Researcher: The target is the flagellar secretion chaperone FliS from Bacillota: MAINNPYQQYKQNSINTATPAELTLMLYNGAIKFSLMAKMAMEEKNIEKTNEAILRAQAIVQELNMTLNMDYEISKEFRALYTFVLEKLLDANIQKKTSIIDDEVMPILEGMRDNWKLAIEEAKKPAGVQNVGSANAGV

The starting nanobody, numbered sequentially along its chain, is: QVQLQESGGGLVQAGGSLRLSCAVSGISLSLLSVYWYRQAPGKQRELVAIINSDDDILYADSAKGRFTISRDNTKNTVYLQMDNLKPEDTAVYYCNARRLGKQYWGQGTQVTVSS

The predicted pose of the binder on its target:
């Protein structure tokens, strides 16, 4: 039995074995990717590619928003951020302004992705070891 | 604290190759998304390639098939291999690293492609 497309098989296997937290990280990375594809399509003045990339980025952010567990207080903050990103992706697409993607969309998506990645890494550490407590570690 | 230093630019004939390096100090590269931008005289800065902390890669259409971004975590360095260079690739190339809403910029390295 041979795998006809090992890259495709690898990607599908990663999804099938990912924890919910790792799946969320994949969604953040996807939203970032399509937002950047939209920016590059705007620079090329390619309206069709821009619309497609924006719609794909929005679909991913909508998935993140729809799967929030609102039993947690922090989820109210995540919903506000996701809603803002959805609006700014729309604004960027309507105005064809790459600065909206650079200045308003990307900082939020990358910040959330980076914080989520830190949370995943912290959960893997033994209980007695923490890197929390340095307010300036992120400079 | 966090510093980025580009190197590897220079003058090259059309059709030639250059390898740009972005050396990172003050933080582990494994925590960063790294962007390569370029800016030609009189033009707006444009995105060329990205490698994020999970090794997802994206190229601008102008770079696809000719440029390759990669990273070496043991050297804390991101590379941009540029093949089949064209005069329109002439620009100052900047690396930009991003983490937790903060951005870090190098000072840039000049790439000049002569016809």
């Amino acid at each position: 039995m041979a795998i006809n497309n090992p890259y495709q098989q690898y990607k599908q296997n990663s999804i099938n074995t990912a924890t919910p937290a790792e799946l969320t990280l994949m969604l953040y990375n996807g939203a970032i990717k399509f937002s950047l594809m939209a920016k590059m399509a705007m620079e090329e003045k390619n309206i069709e590619k821009t619309n497609e990339a924006i719609l794909r980025a929005q679909a991913i952010v909508q998935e993140l928003n729809m799967t929030l567990n609102m039993d947690y207080e922090i989820s109210k903050e995540f919903r506000a951020l996701y809603t803002f990103v959805l609006e700014k992706l729309l604004d960027a697409n309507i105005q064809k302004k790459t600065s909206i993607i650079d200045d308003e969309v990307m900082p939020i998506l990358e910040g959330m992705r980076d914080n989520w990645k830190l949370a995943i890494e912290e959960a893997k550490k033994p209980a007695g070891v923490q890197n929390v407590g340095s307010a300036n570690a992120g400079v | 604290q966090v510093q980025l230093q580009e190197s590897g630019g220079g003058l090259v004939q059309a059709g030639g190759s250059l390898r740009l390096s972005c050396a990172v100090s003050g933080i582990s590269l494994s925590l960063l998304s790294v962007y390569w931008y370029r800016q030609a005289p009189g033009k707006q800065r444009e995105l060329v390639a990205i490698i994020n902390s999970d090794d997802d890669i994206l190229y601008a259409d102008s770079a696809k098939g000719r440029f390759t971004i990669s990273r070496d975590n043991t050297k804390n360095t991101v590379y941009l291999q540029m093949d089949n260079l064209k005069p329109e690739d002439t620009a100052v190339y900047y690396c930009n690293a991003r983490r937790l809403g903060k951005q870090y910029w190098g000072q840039g390295t000049q790439v000049t492609v002569s016809s």

Modeller: All structures and binding changes here come from predictions, not laboratory measurements.

Researcher: The first trial is G101D, at a CDR3 glycine with no steady target contact. What happens?

Modeller: Computed binding falls sharply, and the nanobody has no reliable pose. The loop may need glycine's flexibility, or the acidic target surface facing CDR3 may repel aspartate.

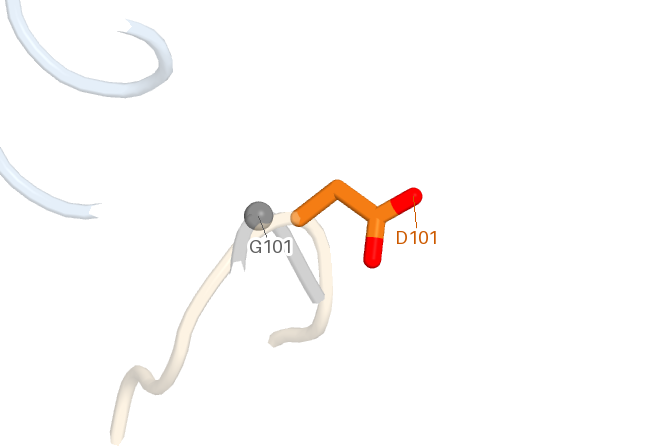
G101D, with no target residue near enough to draw; close-ups show old side chains gray, new ones orange and target residues blue. Throughout, dashed lines are the polar contacts of just the one model drawn; a bond that most other predictions lack is treated as absent in the text.

Researcher: In CDR2, S53 rests against target K117 and hydrogen-bonds to it, partly through the backbone. What about S53Y?

Modeller: It is predicted to be very damaging. No trustworthy pose emerges, perhaps because the ring cannot fit where serine sits.

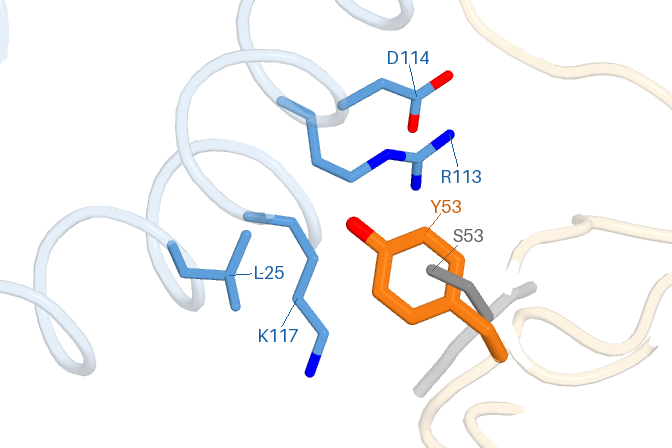
S53Y with target L25, R113, D114 and K117.

Researcher: Its neighbor N52 hydrogen-bonds to target N29. How does N52Y fare?

Modeller: It ranks far worse. Again the binder cannot be placed with confidence, and tyrosine may simply be too bulky here.

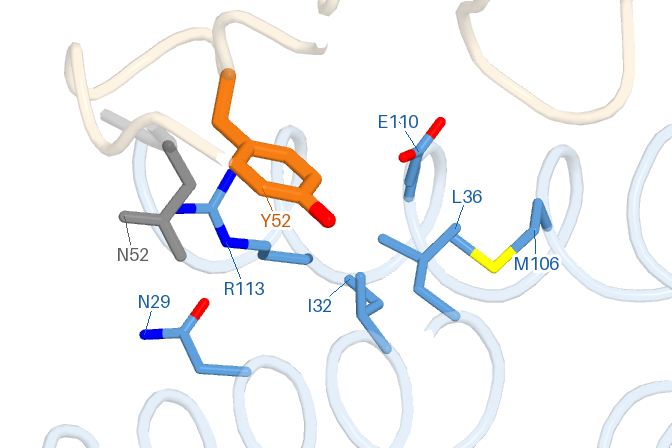
N52Y with target N29, I32, L36, M106, E110 and R113.

Researcher: Binder D54 hydrogen-bonds to target N29 and forms a salt bridge with K117. And D54E?

Modeller: It is predicted to be tolerated, ranking about level, so the starting design remains the parent. Glutamate keeps the salt bridge and lies against N29. Elsewhere, gains may offset losses: binder Y37 gains a hydrogen bond to target K39, for instance, while binder N52 loses its bond to N29.

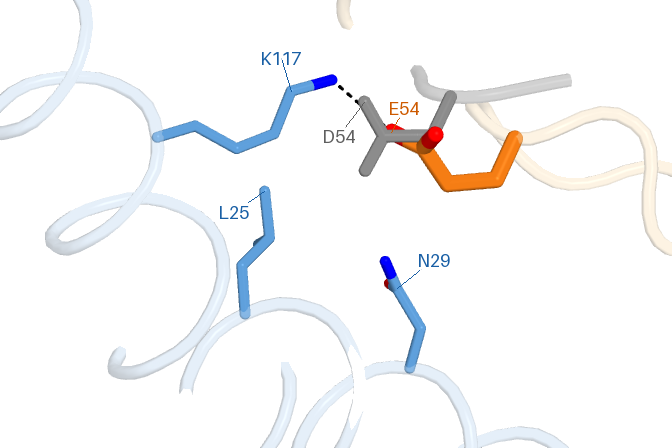
D54E with target L25, N29 and K117.

Researcher: What does N52I do, replacing the amide that bonds to target N29 with a branched hydrocarbon?

Modeller: Computed binding goes up sharply, and this becomes the parent. Isoleucine nestles against target N29, I32 and K33. The pose shifts, bringing binder D56 onto K33, while binder S53 and D54 lose their hydrogen bonds to K117 and N29, respectively. Well-fitted nonpolar contact with this helix seems to outweigh those bonds.

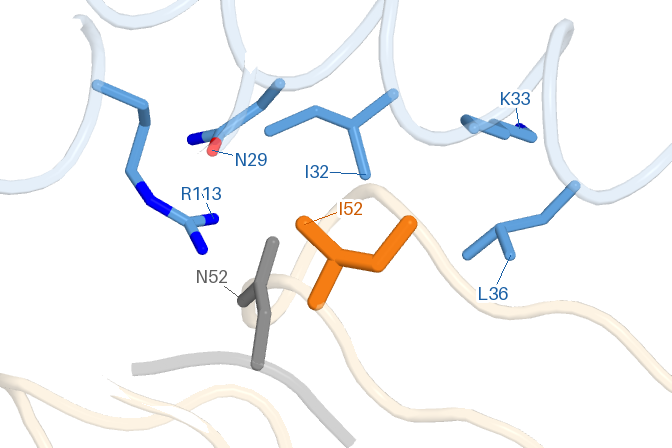
N52I with target N29, I32, K33, L36 and R113.

Researcher: In this parent, Y35 of CDR1 leans on target L36. How does Y35T compare?

Modeller: It ranks worse. Threonine makes no lasting target contact, probably because it is too short to reach the leucine.

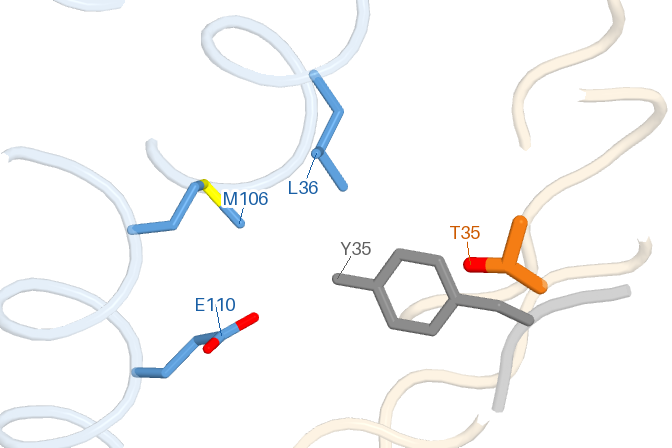
Y35T with target L36, M106 and E110.

Researcher: Also in CDR1, S33 hydrogen-bonds to target R113. What follows from S33G?

Modeller: The calculation disfavors it. Glycine has no steady contact, and binder L100 stops packing against target D114. Removing the side chain may both leave a gap and loosen the backbone.

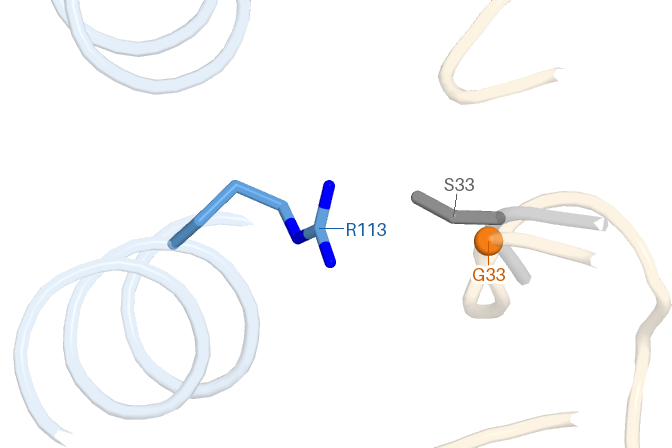
S33G with target R113.

Researcher: Binder L32 only grazes target K117. What about L32F?

Modeller: Computed binding goes down. Phenylalanine finds no consistent partner, although binder I52 gains contact with target L36. The contacts do not explain the decline.

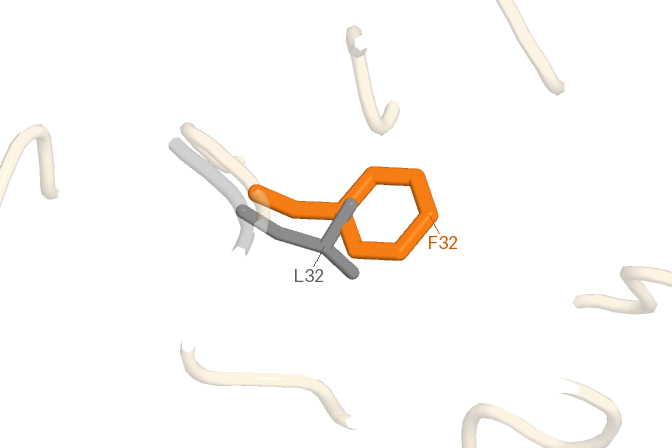
L32F, with no target residue near enough to draw.

Researcher: Y35D puts an acid in place of the binder ring resting on target L36. What is the result?

Modeller: It is predicted to destabilize the complex greatly. Aspartate has no steady target contact, and gains elsewhere, from binder D61 to target E44 and binder R98 to target E110, do not compensate. Like threonine it loses L36, and its charge may additionally be unwelcome near E110.

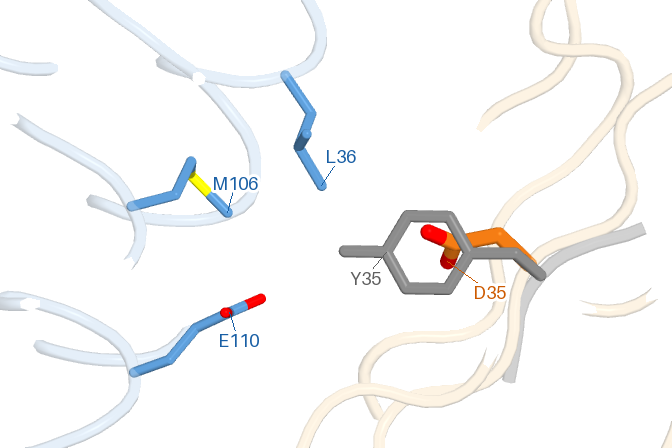
Y35D with target L36, M106 and E110.

Researcher: Binder I52 touches target N29, I32 and K33. How does the isomer swap I52L rank?

Modeller: Worse than the parent. Leucine keeps only K33, although the surrounding loop gains contacts, including a salt bridge from D56 to that lysine. Shape appears to matter, with isoleucine's branch near the backbone fitting this helix better.

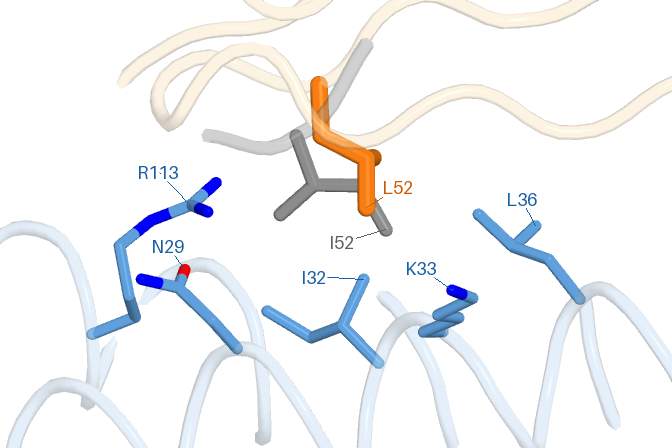
I52L with target N29, I32, K33, L36 and R113.

Researcher: D56 in CDR2 hydrogen-bonds to target Y10 and lies against K33. What happens with D56W?

Modeller: It is strongly disfavored by the calculation, with no dependable pose. The large ring, the loss of negative charge beside the lysine, or both could be responsible.

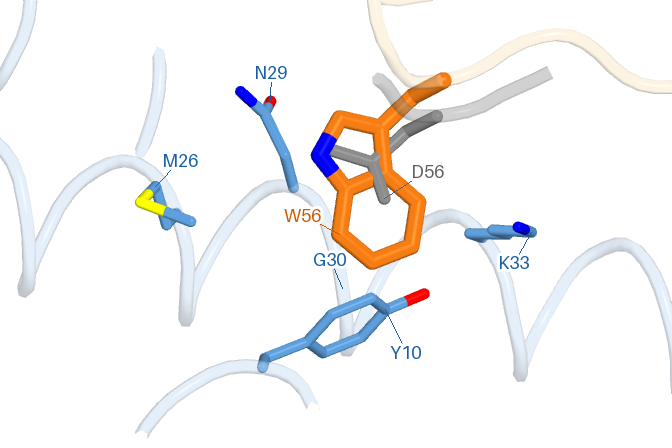
D56W with target Y10, M26, N29, G30 and K33.

Researcher: Binder D54 has no steady target contact in the current parent. What does D54N do?

Modeller: It is predicted to be advantageous and joins N52I in the parent. Asparagine settles against target N29 and the pose shifts: binder Y35, L47 and I50 gain contacts with target K39, E43 and M40, respectively. Binder I52 leaves N29, and hydrogen bonds from binder S33 to target R113 and binder L100 to target D114 disappear. A neutral amide may be easier to tuck against the helix than a charge, though the benefit could also come from the overall shift.

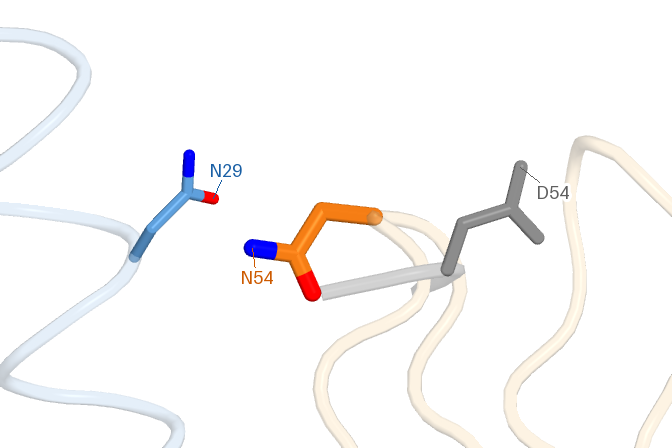
D54N with target N29, the old binder laid onto the new pose.

Researcher: Binder D56 now touches only target K33. And D56Q?

Modeller: Computed binding drops steeply. Glutamine still touches K33, so contacts alone do not account for it. Both replacements at this position remove a negative charge, suggesting that attraction to the lysine matters.

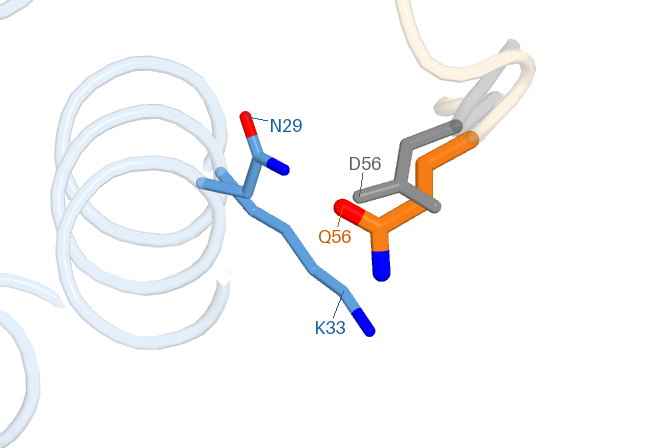
D56Q with target N29 and K33.

Researcher: R99 in CDR3 forms a salt bridge with target D114. How does R99I fare?

Modeller: It ranks far worse. Isoleucine makes no stable contact, binder L100 loses its backbone hydrogen bond and packing with target E110, and binder Y35 parts from target K39. The salt bridge probably holds CDR3 against this acidic patch.

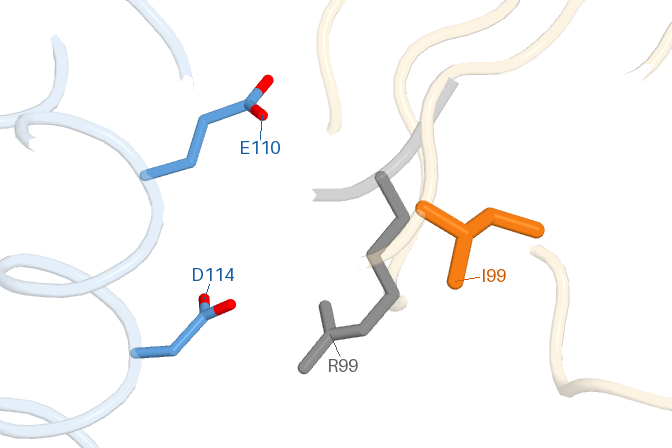
R99I with target E110 and D114.

Researcher: Binder S33 now just brushes target E110. What about S33T?

Modeller: The calculation favors it, and it is carried into the parent. Threonine lightly touches target L36 and E110, and binder R98 gains packing against target D102. The extra methyl may fill a little space or steady the backbone, consistent with glycine's poorer showing, but such faint contacts leave the reason uncertain.

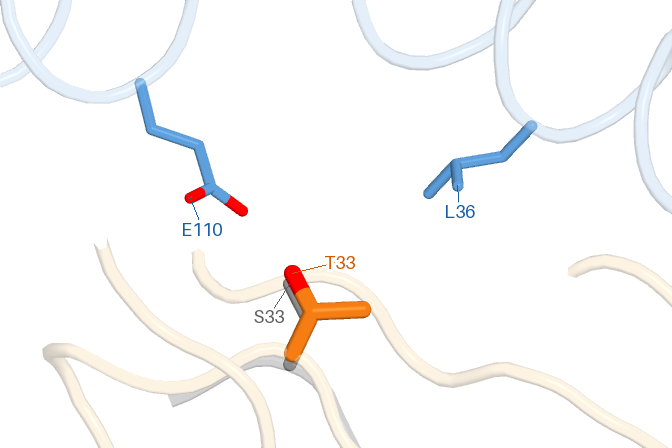
S33T with target L36 and E110.

Researcher: I50 in CDR2 sits on target L36 and M40. What is predicted for I50R?

Modeller: It is predicted to be severely damaging, and no convincing pose remains. A long, charged side chain is probably costly to bury against these nonpolar residues.

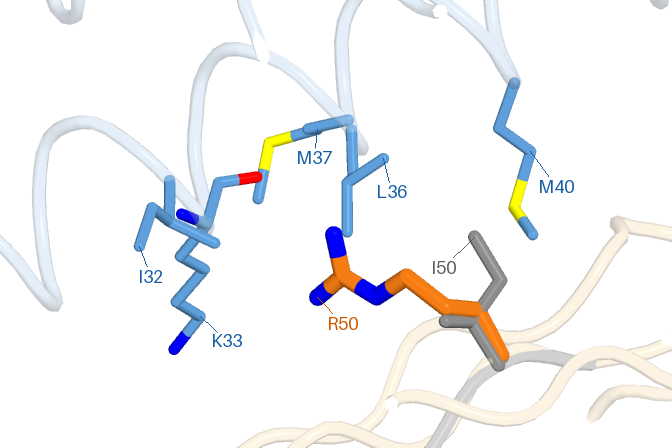
I50R laid onto the earlier design's pose, with target I32, K33, L36, M37 and M40.

Researcher: Binder L58 spans target K33, L36, M37 and M40. How does the L58F trial turn out?

Modeller: Computed binding goes down a long way, so the parent stays. Phenylalanine loses L36 while keeping the others. Binder I52 also loses target K33 and L36, and binder D56 loses K33. The larger ring may lift CDR2 off the helix.

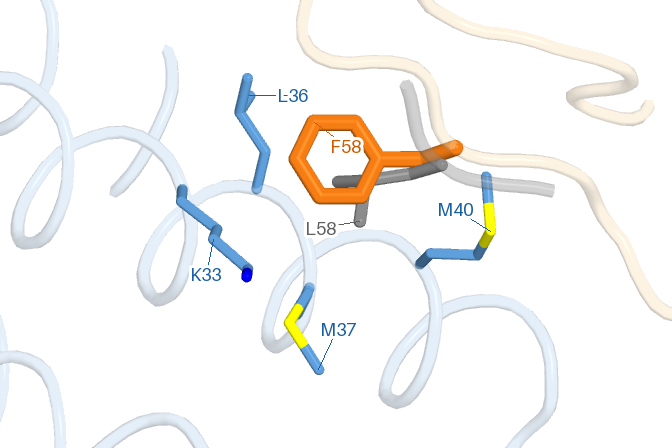
L58F with target K33, L36, M37 and M40.

Researcher: Which design is best overall?

Modeller: S33T+N52I+D54N, which ranks far better than the start and has a confidently predicted interface: QVQLQESGGGLVQAGGSLRLSCAVSGISLSLLTVYWYRQAPGKQRELVAIIISNDDILYADSAKGRFTISRDNTKNTVYLQMDNLKPEDTAVYYCNARRLGKQYWGQGTQVTVSS

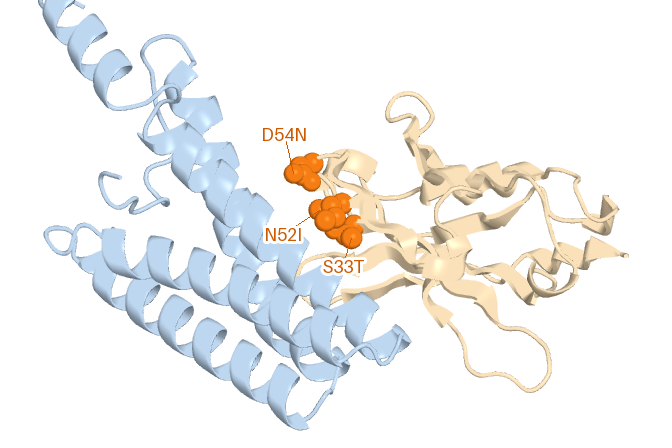
The whole final complex, with the target pale blue, the binder pale orange and side chains that differ from the start as orange spheres.

Researcher: What does this target want from a binder?

Modeller: The predictions favor closely fitted aliphatic side chains, binder I50, I52 and L58, over the helical patch of target I32, K33, L36, M37 and M40. Beside them, binder Y35 supplies a ring that reaches target L36 and K39. The framework contributes too: Y37 hydrogen-bonds to target K39, L47 covers target M40 and E43, and D61 pairs with target K49.

Around that core, they favor complementary charges, with binder R99 at target D114 and binder D56 beside target K33. Binder R98 also pairs with target D102, though no trial tests it. Compact polar residues suit the other binder sites: threonine at 33, serine at 53, now hydrogen-bonded to target R113, and neutral asparagine at 54.

The predictions argue against aromatic rings at binder positions 32, 52, 53, 56 and 58, new charges at 35, 50 and 101, removing the charges at 56 and 99, and shortening 33 or 35. Nonpolar character alone appears insufficient, since at 52 even leucine ranks below isoleucine.